The target was an SgcJ/EcaC family oxidoreductase from Streptomyces.

Target sequence: MSQQHPERAVALDVSERDRLAVAELPKKVMTAWAEHDADAFARLFTEAGTMILPGVFLKGRDAVRSFLAEAFEGPYRGTRVVGSPIDMRFSTSVSGLLVTRGGILAPGETEPARERAVHATWVVVRPGTEWQLASYQNSPRHAA

Starting minibinder sequence: MYFLNDEEAELLEETDKGNVKLYKMRDRETGNLLYYVYDSENDSLISYGEDEEEQKAVFEEAAA

In silico complex, binder last:
């Protein structure tokens, strides 16, 4: 007599194409930031998506675009961002979470300084045909 | 690529099947096992996570 649980490792409800598209979202973010392309960055979010950073709460694609357009001419000028993936989990066939470890790189840096290192959670959804960020939020990696 | 570097994680095992690779790593900070499914021909990280069975299944499907 067996108690059959769905096999989690083989009972995937997400196609390989979907997994690839979600796994590439951090790279698209890093590319858009490196190019200081606020429009490309914002288009990775859903229309009502949120971006949450220390001291910053942005709701909506237009807010994300405007914030980054200004920041790329000020405090973020010349910076890059990196995020090493450490978790990818799908809660439905059209929604999931990514976790990354990374941070902002000042000009010339190859690793984020300790005080700029973060863990980030990426809430991802596919409302139509494309995977997008419903929310991005980070938190300091290291305790103060 | 965007894998955790040697200071962040220890590579425990690599399984290759054609151009698809399955990396088993141990996160040095947490001690957790991490699995990465990587396509070397397209330089694409296909999947990753802590669930060994899930990542092995993705690896086998991608390598088929």
């Amino acid at each position: 007599m067996s108690q059959q649980h769905p096999e989690r490792a083989v009972a995937l409800d997400v196609s390989e194409r979907d997994r690839l598209a979600v796994a590439e979202l951090p790279k698209k973010v890093m590319t858009a930031w490196a190019e200081h392309d606020a429009d490309a960055f914002a288009r990775l979010f859903t229309e009502a998506g949120t971006m949450i950073l220390p001291g910053v709460f942005l709701k909506g694609r237009d807010a994300v675009r405007s914030f980054l357009a200004e920041a790329f001419e000020g405090p973020y000028r010349g910076t890059r961002v990196v995020g090493s993936p450490i978790d990818m989990r799908f809660s439905t066939s059209v929604s999931g979470l990514l976790v990354t470890r990374g941070g902002i790189l000042a000009p010339g840096e190859t690793e984020p300084a300790r005080e700029r290192a973060v863990h980030a959670t990426w809430v991802v959804v596919r409302p139509g045909t494309e995977w997008q960020l419903a929310s991005y939020q980070n938190s300091p990696r290291h305790a103060a | 690529m965007y894998f955790l570097n040697d200071e962040e994680a220890e590579l425990l095992e690599e399984t290759d099947k054609g151009n698809v690779k399955l990396y088993k790593m141990r996160d040095r900070e947490t001690g957790n096992l991490l699995y990465y499914v990587y396509d070397s021909e397209n330089d694409s990280l296909i999947s990753y996570g802590e669930d060994e069975e899930e990542q092995k299944a993705v690896f086998e499907e991608a390598a088929a």

Every structure and outcome here reflects a computed view of the interface, and none was measured in a laboratory.

## Glu29 to Arg

Binder Glu29, a loop residue salt-bridged to target Arg141, was changed to Arg. Our calculations indicated that this strongly disfavored complex formation, and the starting design remained the incumbent. The mutant could not be placed reliably on the target, probably because the charge reversal turned an attraction to Arg141 into a repulsion.

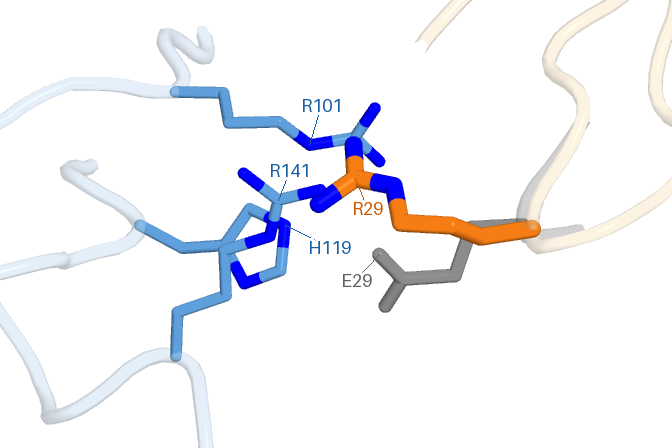
Glu29 to Arg laid onto the earlier design's pose, with the old side chain gray, the new one orange, and target Arg101, His119 and Arg141 blue. In every panel, a dashed line is a polar contact in that particular model; the discussion ignores those that don't recur across predictions.

## Asp39 to Asn

Asp39, on the binder's third strand and without any persistent target contact, became Asn. The predicted hold on the target was stronger, and this mutant became the incumbent. Asn39 found no lasting partner either, but binder Glu29 gained a salt bridge to target Arg101, and binder Tyr48 formed a backbone hydrogen bond with target Met88. Binder Asn5 lost its hydrogen bond to target Glu111. Any benefit of removing the charge therefore seemed indirect.

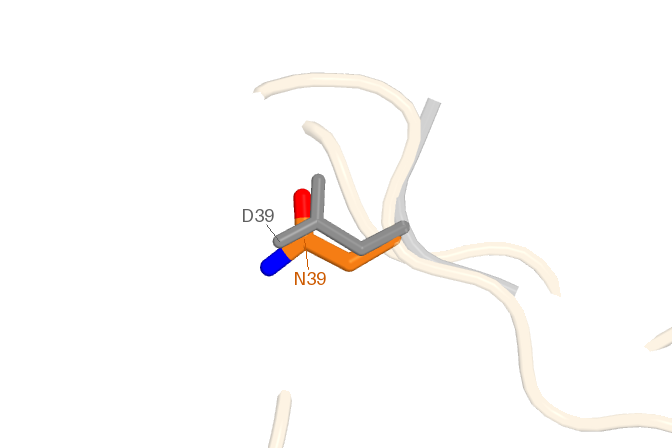
Asp39 to Asn, with no target residue near enough to be drawn.

## Tyr2 to Trp

Binder loop residue Tyr2 was replaced with Trp. It had rested against target Lys27 and Pro85, hydrogen-bonding to the Ala23 backbone and, through its own backbone, to Ser84. Carrying Trp, the modelled complex appeared about as stable as the incumbent, so Tyr stayed. The larger ring added target Pro26 and Met30 to its packing, and binder Asp43 paired with target Lys27, but the backbone bond to target Met88 disappeared. Gains and losses may have cancelled.

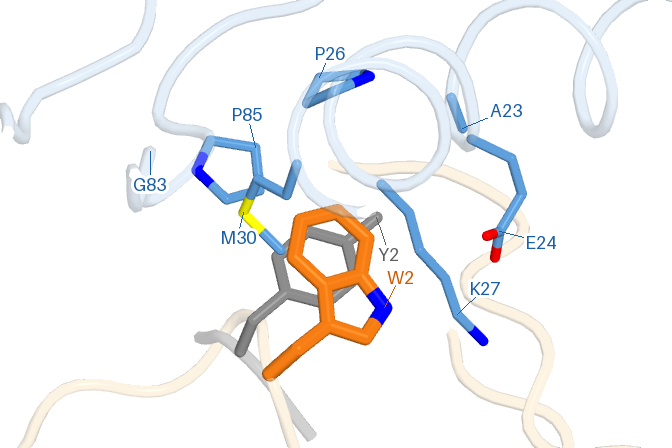
Tyr2 to Trp among target residues including Pro26, Lys27, Met30 and Pro85.

## Thr30 to Ala

Thr30, in a binder loop that just grazed target Arg101, was shortened to Ala. In sum, the predicted change was neutral, and it was not kept. Ala30 made no consistent contact. Binder Glu8 lost its salt bridges to target Arg101 and Arg141, while new contacts appeared along target Glu16, Arg19 and Leu20, suggesting a trade between parts of the interface.

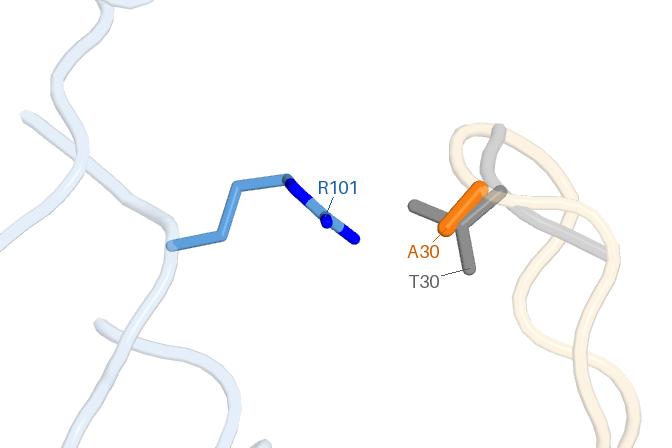
Thr30 to Ala beside target Arg101.

## Val58 to Ile

Val58, which sat in the binder's helix against target Arg19, was enlarged to Ile. The calculations indicated that this disfavored complex formation, and Val was retained. Ile still met Arg19, but binder Ser47 lost its hydrogen bond to that arginine, and binder Glu29 its bridge to target Arg101. The extra carbon may have nudged Arg19 out of a favorable arrangement.

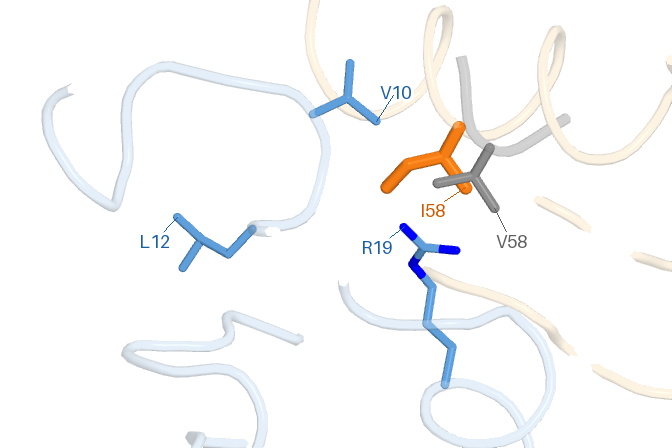
Val58 to Ile with target Val10, Leu12 and Arg19.

## Ser47 to Asp

On the binder's fourth strand, Ser47 lay against target Arg19 and hydrogen-bonded to it. It was mutated to Asp. The expected hold on the target was far weaker, so the incumbent stood. No dependable binding geometry emerged. An acid beside an arginine looks attractive, but this site may have lacked the room or the solvent access that a carboxylate needs.

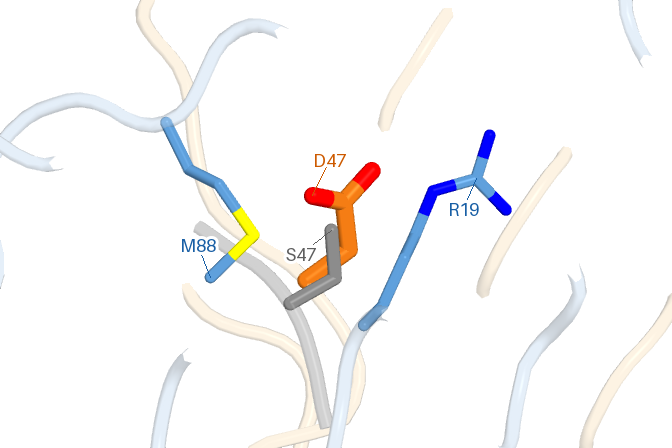
Ser47 to Asp with target Arg19 and Met88.

## Leu34 to Phe and Leu45 to Lys

Two binder leucines changed together: Leu34, on the third strand against target Ile86, became Phe, and Leu45, on the fourth against target Pro85, became Lys. Carrying both, the modelled complex appeared far less stable than the incumbent, and neither was kept. The binder's placement became uncertain. Added bulk or a charge on this nonpolar patch could have been responsible, but the effects could not be separated.

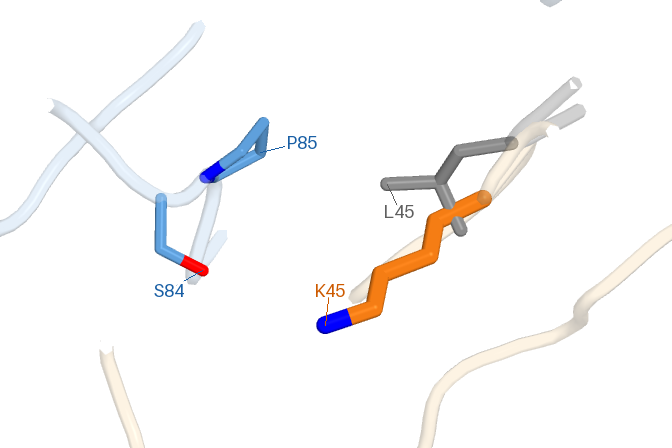
Leu45 to Lys with target Ser84 and Pro85.

## Asp27 to Lys

Asp27, on the binder's second strand, formed a salt bridge with target Arg101 and was switched to Lys. The prediction amounted to a large setback, and Asp stayed. The mutant had no trustworthy docked position. As at binder position 29, a positive charge facing a target arginine was the likely trouble.

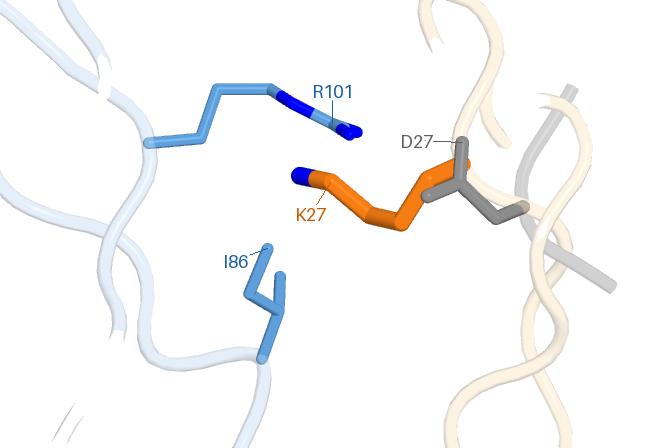
Asp27 to Lys laid onto the earlier design's pose, with target Ile86 and Arg101.

## Glu7 to Asn and Val58 to Gln

Binder Glu7, in a loop near the similarly charged target Glu111, became Asn, while binder Val58, against target Arg19, became Gln. Our calculations indicated that the pair strongly disfavored complex formation, and it was dropped. No clear interface remained to inspect. Neutralizing Glu7 should have eased a repulsion, which casts suspicion on the longer, polar Gln58, although neither mutation was tested alone.

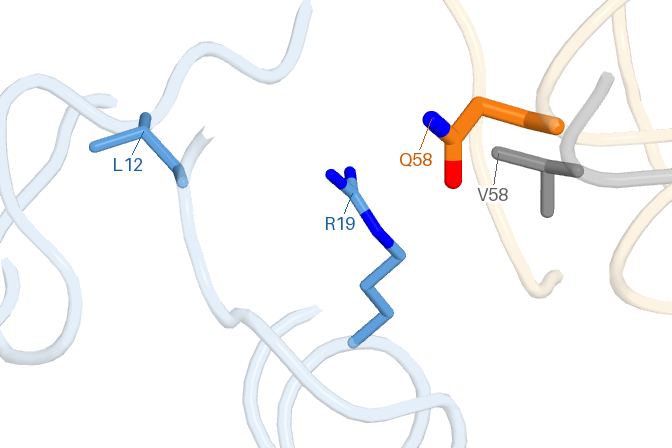
Val58 to Gln with target Leu12 and Arg19.

## Glu29 to Val

Binder Glu29, which in the incumbent bridged to target Arg101 and Arg141, was changed to Val. The predicted hold on the target was much weaker, and Glu was retained. The binder again lacked a credible placement. Since Val introduces no positive charge, repulsion could not explain both results at this position; losing the carboxylate was the likelier common cause.

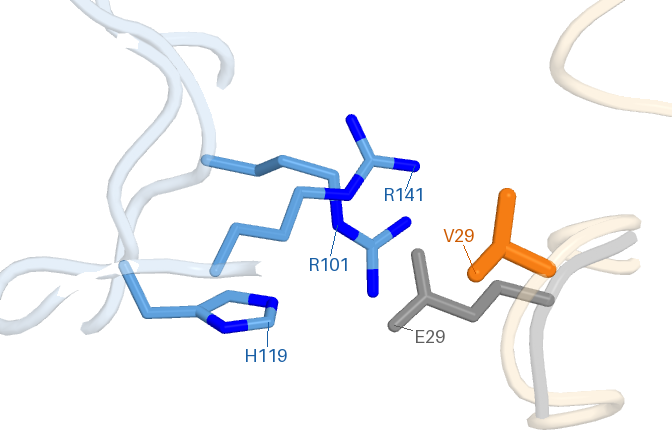
Glu29 to Val laid onto the earlier design's pose, with target Arg101, His119 and Arg141.

## Ser44 to Gly

Ser44, on the binder's fourth strand and only brushing target Leu20, became Gly. With this mutation the modelled complex appeared more stable, making it the new incumbent. Gly44 itself still made only marginal contact. However, binder Asn39 now hydrogen-bonded to target Glu16, the backbone of binder Ile46 bonded to target Arg19, and binder Phe3 met target Pro85, while binder Glu54 lost its bridge to Arg19. Glycine's small size or flexibility may have let the strand settle against the target helix.

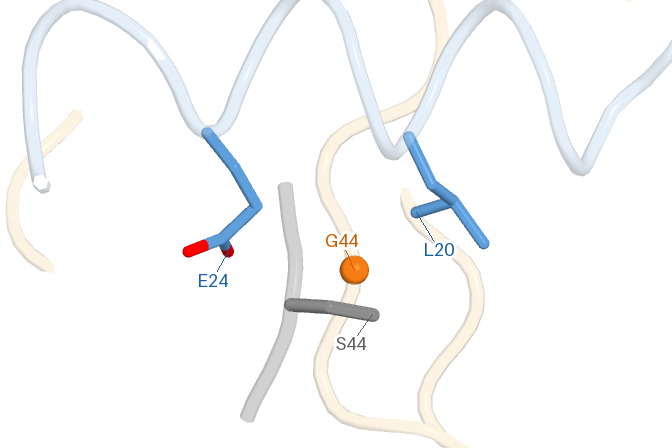
Ser44 to Gly with target Leu20 and Glu24.

## Tyr36 to Glu

Tyr36, on the binder's third strand, leaned on target Pro85 and hydrogen-bonded to its backbone. It was replaced with Glu. The computed result was a major setback, and the incumbent stood. Glu36 scarcely reached Pro85, binder Leu34 came away from target Ile86, and binder Glu8 traded its bridge to target Arg141 for a hydrogen bond to target Ser84. A charged carboxylate can neither donate a hydrogen bond to a backbone carbonyl nor pack like a ring, which probably explained the loss.

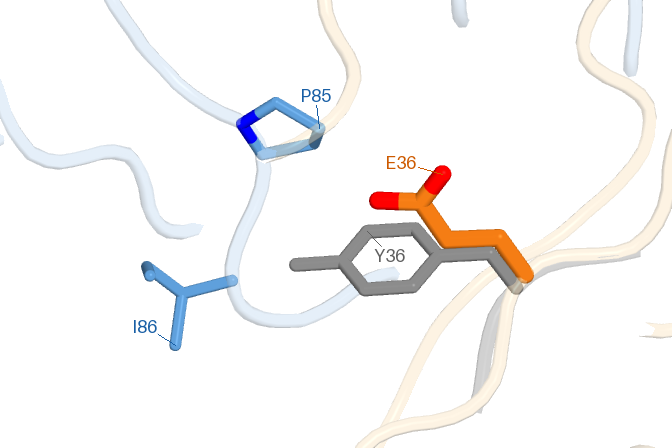
Tyr36 to Glu with target Pro85 and Ile86.

## Glu61 to Arg

Glu61, in the binder's helix and in glancing contact with target Leu12, became Arg. By our calculations this disfavored complex formation, so it was discarded. Arg61 likewise only skimmed Leu12, while binder Ile46 lost its backbone bond to target Arg19 and its packing with target Leu20. Those losses may have mattered, but the local contacts did not explain them.

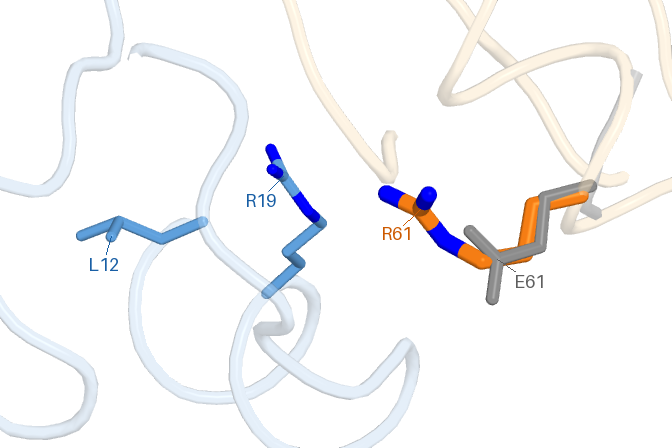
Glu61 to Arg with target Leu12 and Arg19.

## Tyr48 to Val

Tyr48, on the binder's fourth strand, covered target Pro85, Ile86, Asp87 and Met88 and paired with the Met88 backbone. It was reduced to Val. The predicted hold was stronger, and the mutant took over as incumbent. Val48 kept the backbone bond and still lay against Pro85, Ile86 and Asp87. Binder Tyr2 and Leu45 gained contacts with target Ala23, and binder Leu4 with target Ile86, though some packing elsewhere on target Pro85 and Leu20 was lost. A compact, strand-favoring side chain may have suited the backbone pairing better than the ring did.

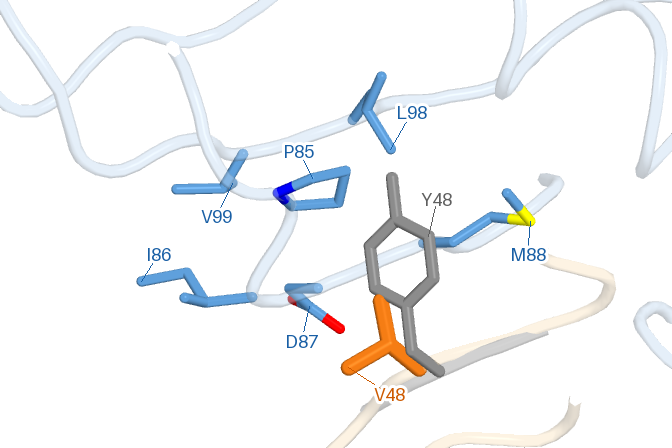
Tyr48 to Val with target Pro85 through Met88, Leu98 and Val99.

## Leu34 to Arg and Asn42 to Val

Binder Leu34, against target Ile86, became Arg, and binder loop residue Asn42, at the fringe of target Leu20, became Val. Carrying both, the modelled complex appeared more stable than the incumbent and replaced it. Val42 and binder Ile46 now packed against Leu20. Arg34 kept the Ile86 contact, which binder Leu4 lost, but sat near the positive target Arg101. Better nonpolar coverage of Leu20 may have outweighed that repulsion, though neither mutation could be credited alone.

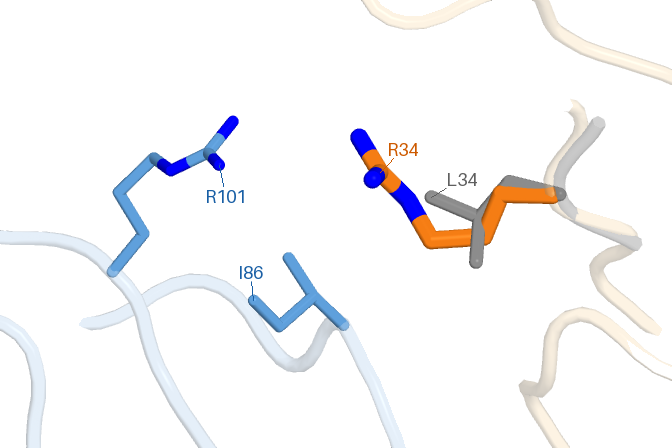
Leu34 to Arg with target Ile86 and Arg101.

## Asp27 to Leu and Ala62 to Phe

Binder Asp27, partner of target Arg101, became Leu, and Ala62, in the binder's helix and just within reach of target Glu16, became Phe. Overall this was a large predicted setback, and both were rejected. No convincing complex was obtained. Loss of the salt bridge would fit the earlier result with Lys27, but the bulky Phe62 could also have contributed.

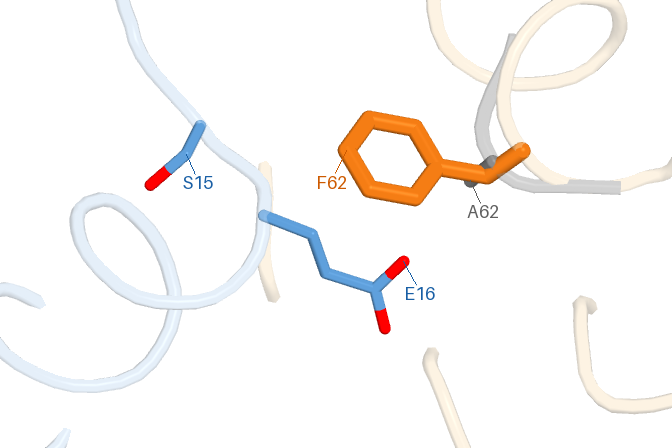
Ala62 to Phe laid onto the earlier design's pose, with target Ser15 and Glu16.

## Ala62 to Val

Binder Ala62, still at the edge of target Glu16, was changed to Val. Our calculations indicated that this was roughly neutral toward complex formation, and Ala stayed. Val62 did pack against Glu16, but a small nonpolar contact with a charged residue probably offered little.

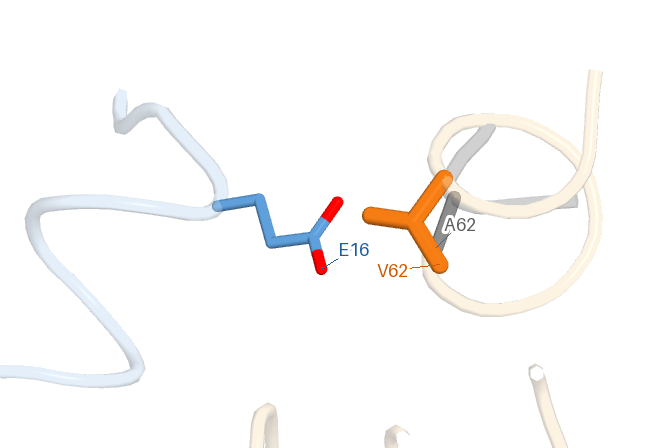
Ala62 to Val beside target Glu16.

## The overall best design

The best design carried Leu34 to Arg, Asp39 to Asn, Asn42 to Val, Ser44 to Gly and Tyr48 to Val, and was predicted to be far better than the start.

Final minibinder sequence: MYFLNDEEAELLEETDKGNVKLYKMRDRETGNLRYYVYNSEVDGLISVGEDEEEQKAVFEEAAA

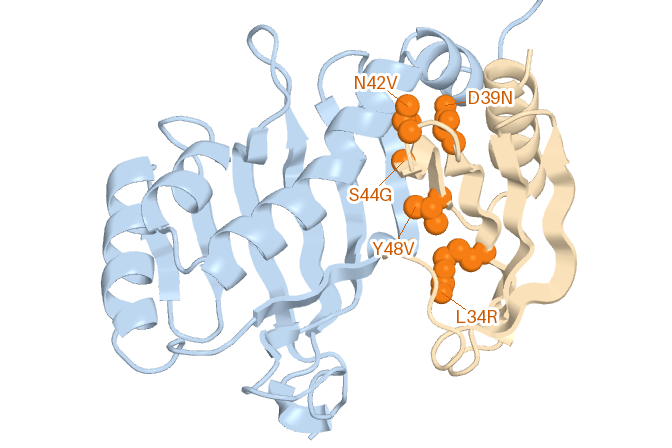
The whole final complex, with the target pale blue, the binder pale orange, and side chains that differ from the start as orange spheres.

## What the target wanted

The predictions favored acidic binder residues facing target Arg101 and Arg141, supplied by Glu8, Asp27 and Glu29. Every mutant that removed Asp27 or Glu29 fared far worse, whereas the Glu8 bridges were once lost without a net penalty.

Along the target strand from Ser84 to Met88, they favored nonpolar packing together with hydrogen bonds to the backbone. On the binder this meant an aromatic residue at position 2, Tyr at 36, Leu at 45 and a compact Val at 48. Position 34 reached target Ile86 as either Leu or, alongside Val42, Arg.

Against the target helix bearing Glu16, Arg19 and Leu20, they favored uncharged, mostly small binder residues: Asn39 and Ser47 for hydrogen bonds, Gly at 44, and Val42, Ile46 and Val58 for packing.

The predictions argued against putting an acid at binder position 36 or 47, enlarging Val58, placing Arg at 61, or combining Phe34 with Lys45. Extra contact alone, as with Trp2 or Val62, brought no predicted gain.